Designing a minibinder against transcription elongation factor GreA

The surface that the binder covers on GreA, a transcription elongation factor from Bacteroidota, is built from strands, loops and helical segments, and mixes hydrophobic side chains with polar and charged ones. All structures and binding effects described here are predicted by computation, and none is an experimental result.

Target sequence: MSRGFVKEEDQEEAPFIPPRAPLPPNTPNYVTKRGLQKLEEEKSDLEFERKNLKEANESERRKSLAVINGKLGLLEERILSAQLIKGEDQPADEVRFGATVKTIVKNGKQKGLERTFTIVGVDESNVKEKRIAFTAPIVRNLMGKKVGEVADFKLGNESQPLEVVSIHYE

Starting binder sequence: GDEDEEDEDELVEVTAEDEDGEIMTYKFNRRAFRKMVRRYAPKEEAKKLEKAFKKALKEGKPVKIPYEIFEKEIFQ

Co-folded model of the target and the binder:
Amino acid sequence: MSRGFVKEEDQEEAPFIPPRAPLPPNTPNYVTKRGLQKLEEEKSDLEFERKNLKEANESERRKSLAVINGKLGLLEERILSAQLIKGEDQPADEVRFGATVKTIVKNGKQKGLERTFTIVGVDESNVKEKRIAFTAPIVRNLMGKKVGEVADFKLGNESQPLEVVSIHYE
Amino acid sequence: GDEDEEDEDELVEVTAEDEDGEIMTYKFNRRAFRKMVRRYAPKEEAKKLEKAFKKALKEGKPVKIPYEIFEKEIFQ
Repeated sequence: MSRGFVKEEDQEEAPFIPPRAPLPPNTPNYVTKRGLQKLEEEKSDLEFERKNLKEANESERRKSLAVINGKLGLLEERILSAQLIKGEDQPADEVRFGATVKTIVKNGKQKGLERTFTIVGVDESNVKEKRIAFTAPIVRNLMGKKVGEVADFKLGNESQPLEVVSIHYE
Repeated sequence: GDEDEEDEDELVEVTAEDEDGEIMTYKFNRRAFRKMVRRYAPKEEAKKLEKAFKKALKEGKPVKIPYEIFEKEIFQ
């Protein structure tokens, strides 16, 4: 049993704790070096926020502390489960965790569309920065592919063949 | 006799514009579209999009959706 039993009738209202990026059950929590560093930085930021909380209103102080402690609890679980994968340990010629991959769509209305992104852990994911979680649908079909190989990515009722153009690890 | 049965296999072009201005277009039948929007869009928006899909199917026109729905289906 991973945690103790808590009586719910002692709480009038549970605080809302923003959920972290989902990690599917039975999935290793792979992290890059950058991802692990950012998790540790987030922990330090939350601990600083808690230590320096200036709130005279008792009710508001309790709410703020509950949110901070809730965030720390979720974050610490992610740090504890983190499995560091170093790019230098990956096969240079295959798409694996930590790869920066360029793909091109081979046919259909999107033919010629290029995407470049880096495969990262769920907590490091940021689509705008081209960092895509290894759990994402597009990554699942690319995993294990080599340059020149084609992954069949399906969106809706349309298969979209994606050719791997380049792979590199930092 | 219900139009739902006739519509389930027919394909509609579903489009979205990403933040770089690129138009993404994919084909969906009604079942696949409903599953996607219900999973990734707020409940009221999903209802609106399902209605728009049904209208688009009858009119033979594309349906436009928010980019972030495609983004989640592809990248999350």

The binder has 76 residues and meets the target mainly through its second strand and fourth helix. Every residue mentioned with a number above 100 belongs to the target, and the rest belong to the binder. Each candidate is made from, and compared with, the best design so far, called the template.

What does Y26F/F75W do to the starting design? The pair is predicted to be damaging. On the second strand, position 26 loses its hydroxyl, its hydrogen bonds to the target's R115 and Q160, and its contact with Q110. On the fourth helix, W75 keeps the phenylalanine's contacts with R115, V127, I132 and I138 and also reaches F117. Either the lost bonds or the bulkier ring could be responsible.

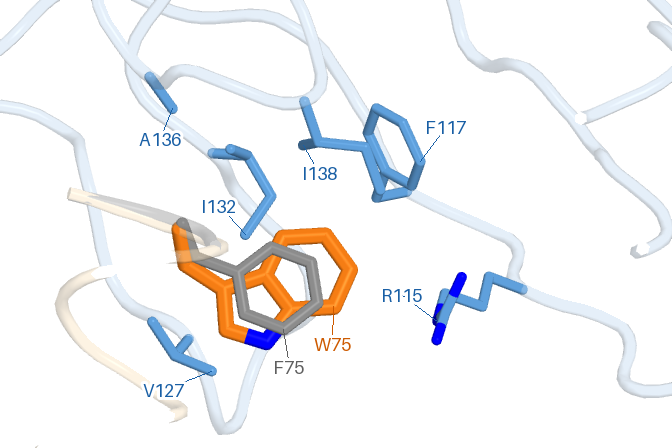
F75W beside the target's R115, F117, V127, I132 and I138, with the old side chain in gray, the new one in orange and target residues in blue. Here and below, any dashes link polar atoms that lie close in one sampled model; the description keeps to bonds found in a majority of the models.

How does K27Y, on the second strand, fare? Computed binding goes down. The tyrosine keeps the backbone pairing with the target's N157 and still touches E158, but the backbone hydrogen bond to E158 disappears, as do the contacts of E19 with K128 and Y26 with Q110. A positive lysine may simply suit the acidic E158 better.

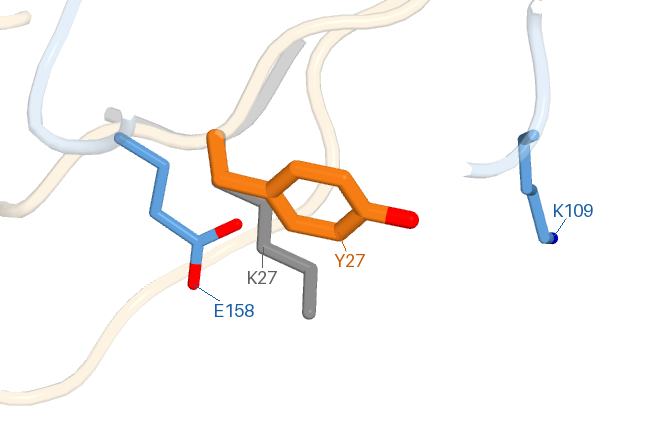
K27Y with the target's K109 and E158.

What follows from E13N/F75I? This candidate comes out far behind in the prediction. In the template, E13 on the first strand forms a salt bridge with the target's K109, and F75 lies in a largely hydrophobic patch. The substitutions remove both the charge and the ring, but the candidate cannot be placed reliably on the target, so its contacts offer no explanation.

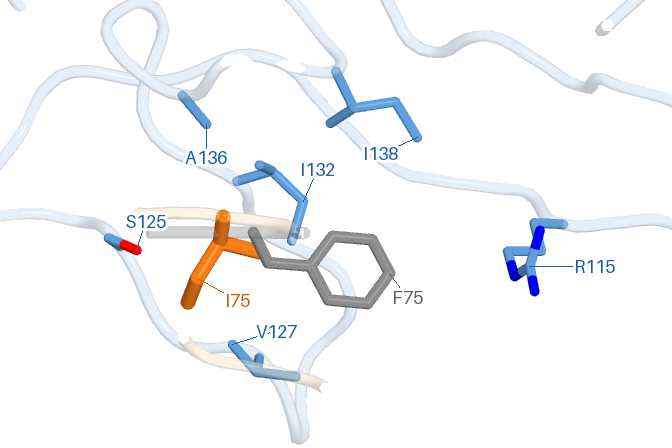
F75I with the target's R115, V127, I132 and I138.

What is the effect of E73A/F75Y on the fourth helix? It is expected to enhance affinity. Y75 preserves the ring's contacts and adds a hydrogen bond to the target's R115. Where E73 rested against L155, alanine only grazes L155 and P137. The new bond and the removal of a charge from hydrophobic surroundings may both help, though their shares cannot be separated. This candidate becomes the template.

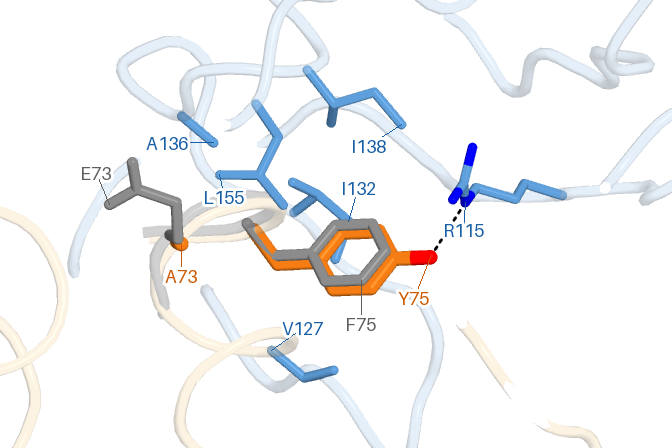
E73A/F75Y with the target's R115, V127, I132, I138 and L155.

How does A73N compare with this template? Computed binding falls sharply. Asparagine presses more closely on the target's L155, while Y26 loses its packing against Q160 and F70 loses its contact with L155. A polar amide beside a leucine probably sheds water without gaining a partner, and it may disturb its neighbours too.

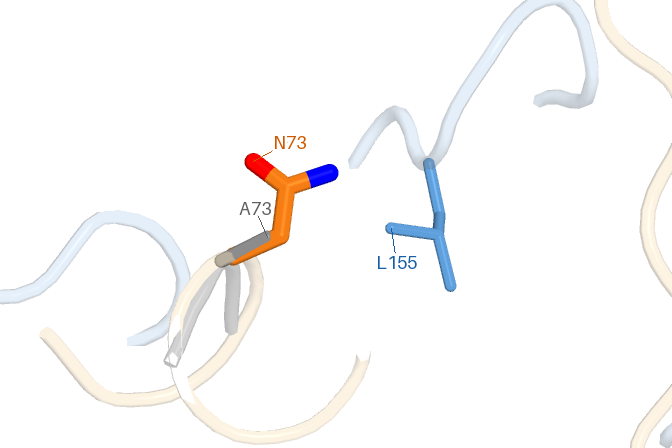
A73N beside the target's L155.

What about I74V/Q76W, at the binder's C-terminal end? The pair is predicted to be tolerated, with no clear gain, so the template stays. Valine keeps the backbone hydrogen bond to the target's I138 and the contacts with I138 and F153, but no longer reaches L155. W76, like the glutamine, only skims the surface. Elsewhere L11 gains contact with E158 and Y26 lets go of Q160.

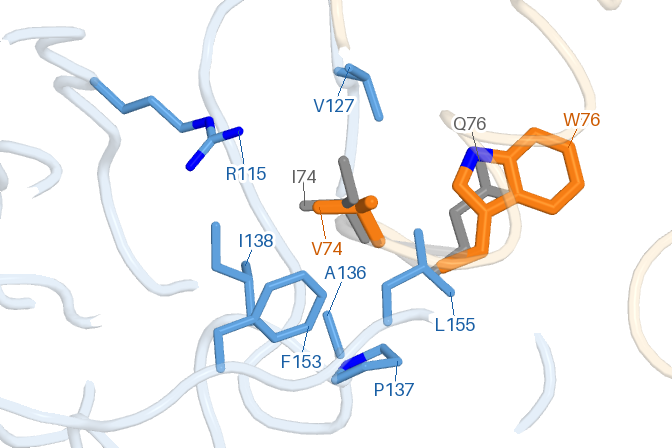
I74V/Q76W with the target's V127, A136, P137, I138, F153 and L155.

What happens with F28D on the second strand? The result is a much poorer predicted binder. The phenylalanine lay against the target's L155 and G156. Aspartate keeps G156 and hydrogen-bonds to the backbone of N157, but abandons L155, and the bonds from Y26 to Q160 and Y75 to R115 also vanish. A new polar bond apparently cannot repay the loss of the ring.

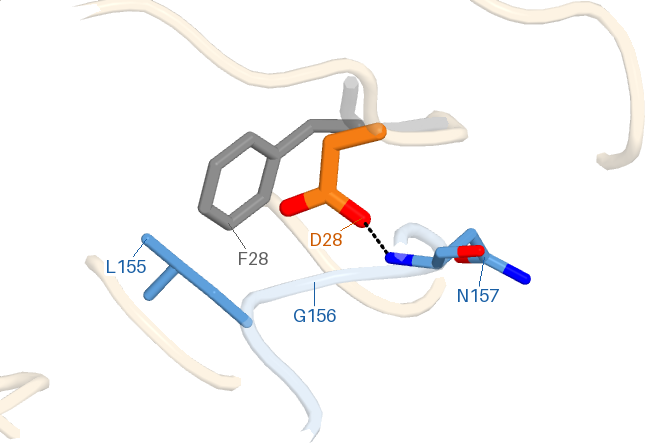
F28D with the target's L155, G156 and N157.

Where does N29D/A73E leave the design? It comes out behind in the prediction. In the loop after the second strand, D29 retains the backbone hydrogen bond to the target's N157 and adds another bond to that residue. E73 returns to lie against L155. Given the result for A73N, a polar group at 73 is a plausible cause, but D29 may contribute.

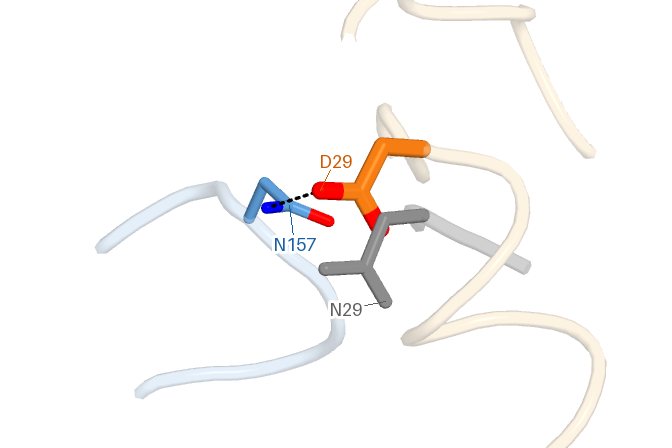
N29D beside the target's N157.

How does the interface respond to F28V? The substitution is predicted to be severely damaging. Valine touches the target's G156 but falls short of L155, and Y75 again loses its hydrogen bond to R115. Since both valine and aspartate give up L155, reach seems to matter here, and hydrophobicity alone is not enough.

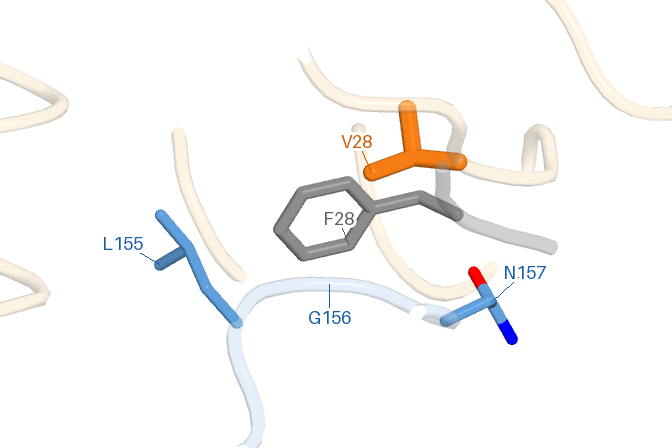
F28V with the target's L155, G156 and N157.

What does Y26W bring? Computed binding goes up. Tryptophan gives up the tyrosine's hydrogen bonds to the target's R115 and Q160, keeps packing against L155 and Q160, and extends to F153 and E158. Its broader ring probably covers enough surface to outweigh those bonds, whereas the earlier phenylalanine lost them and gained nothing. W26 joins the template.

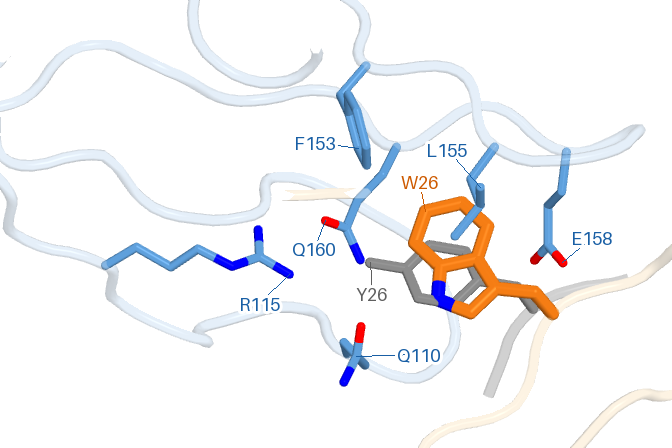
Y26W with the target's R115, F153, L155, E158 and Q160.

What comes of A32S/Y75L? The pair is expected to reduce affinity greatly. On the second helix, S32 keeps the alanine's contact with the target's G156 and adds a hydrogen bond to N157. L75 still touches V127 and I132 but loses I138 and the bond to R115. These losses make leucine the likelier cause, although neither substitution is tested alone.

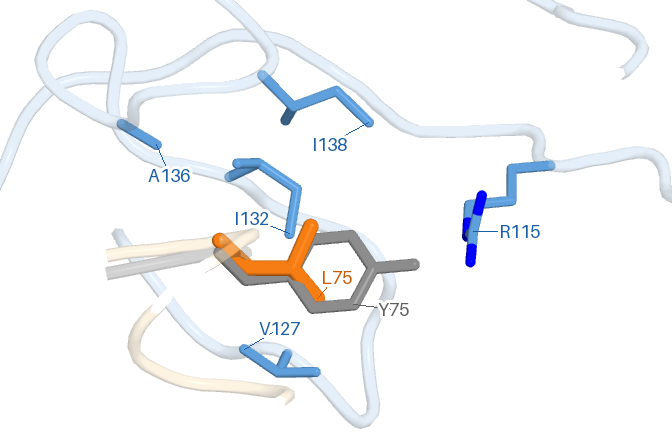
Y75L with the target's R115, V127, I132 and I138.

How does A73D perform? It is a far poorer predicted binder. Alanine lightly brushed the target's P137, F153 and L155, whereas aspartate sits directly against L155. As with asparagine and glutamate, closer contact accompanies a poorer prediction, which suggests that this hydrophobic spot disfavors polar side chains.

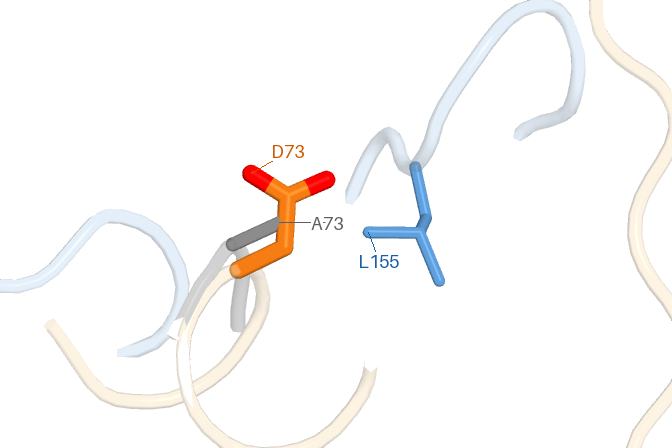
A73D beside the target's L155.

What changes with F28Y? Computed binding stays about level, and the template is kept. Tyrosine contacts the target's L155 and G156 just as phenylalanine does, though F70 slips away from L155. The ring appears to do the work, and the hydroxyl gains no bond to the target.

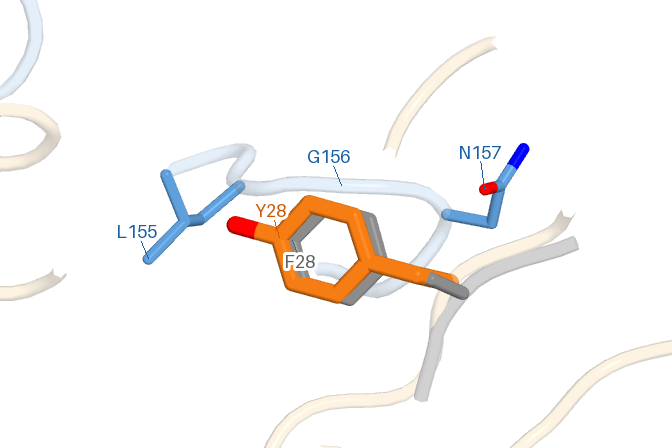
F28Y with the target's L155, G156 and N157.

What does Q76A do at the end of the chain? It is predicted to be tolerated, without displacing the template. Glutamine only grazed the target's V127, A136 and P137, and alanine still brushes the latter two, while I74 loses contact with L155. Together with the earlier tryptophan, this suggests that the terminal side chain matters little.

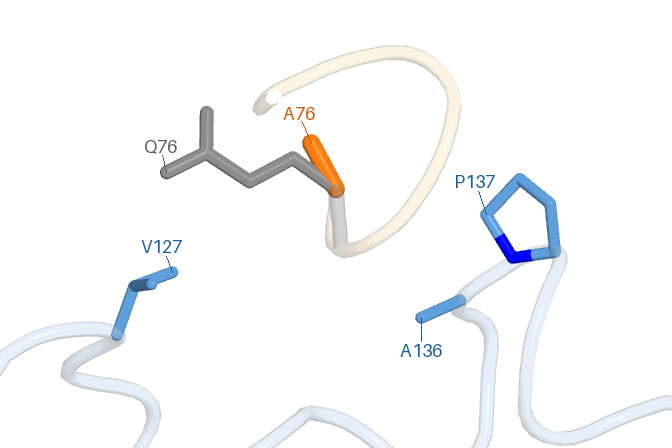
Q76A with the target's V127, A136 and P137.

How does A32N, on the second helix, turn out? It is predicted to be advantageous. Asparagine stays against the target's G156 and adds a hydrogen bond to N157, while K27 gains packing against E158 and I74 loses it against L155. The amide probably helps secure this target loop. Serine made a bond to N157 too, but any benefit may have been hidden by Y75L. N32 is carried forward.

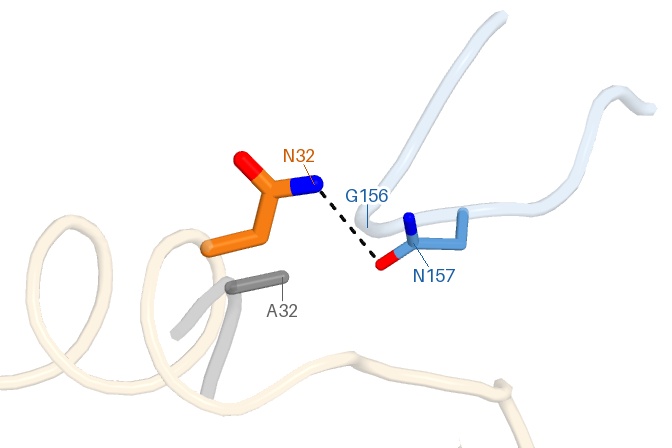
A32N with the target's G156 and N157.

The best design overall carries Y26W/A32N/E73A/F75Y. It is a far better predicted binder than the starting design, and its interface is modelled with confidence.

Final binder sequence: GDEDEEDEDELVEVTAEDEDGEIMTWKFNRRNFRKMVRRYAPKEEAKKLEKAFKKALKEGKPVKIPYEIFEKAIYQ

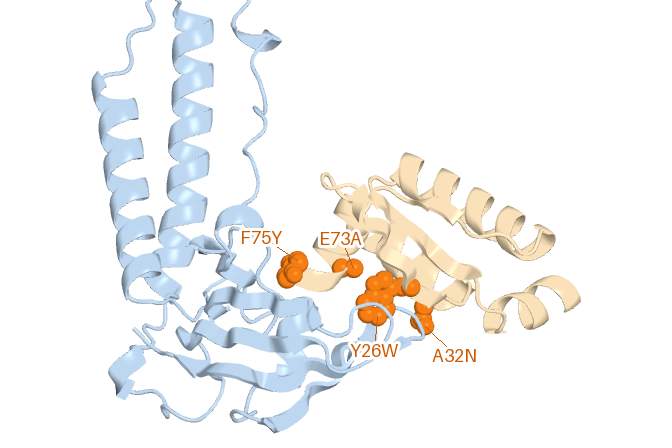
The whole final complex, with the target in pale blue, the binder in pale orange and the side chains that differ from the start as orange spheres.

On this target, the predictions favor aromatic side chains in a framework of backbone hydrogen bonds. Binder position 26 does best with tryptophan, spanning the target's F153, L155, E158 and Q160. Position 28 calls for phenylalanine or tyrosine to reach L155. Position 75 is best served by tyrosine, which lies against V127, I132 and I138 and bonds to R115, although it is only ever introduced alongside another substitution. The backbones of K27 and N29 hold the target's N157, and that of I74 holds I138. Asparagine at 32 adds a favorable polar contact with N157, while position 76 appears permissive.

The predictions favor keeping position 73 small and nonpolar, and they argue against polar or acidic residues there, short side chains at 28 and tyrosine in place of K27. Aliphatic residues at 75 also look unfavorable, though that evidence comes only from paired substitutions.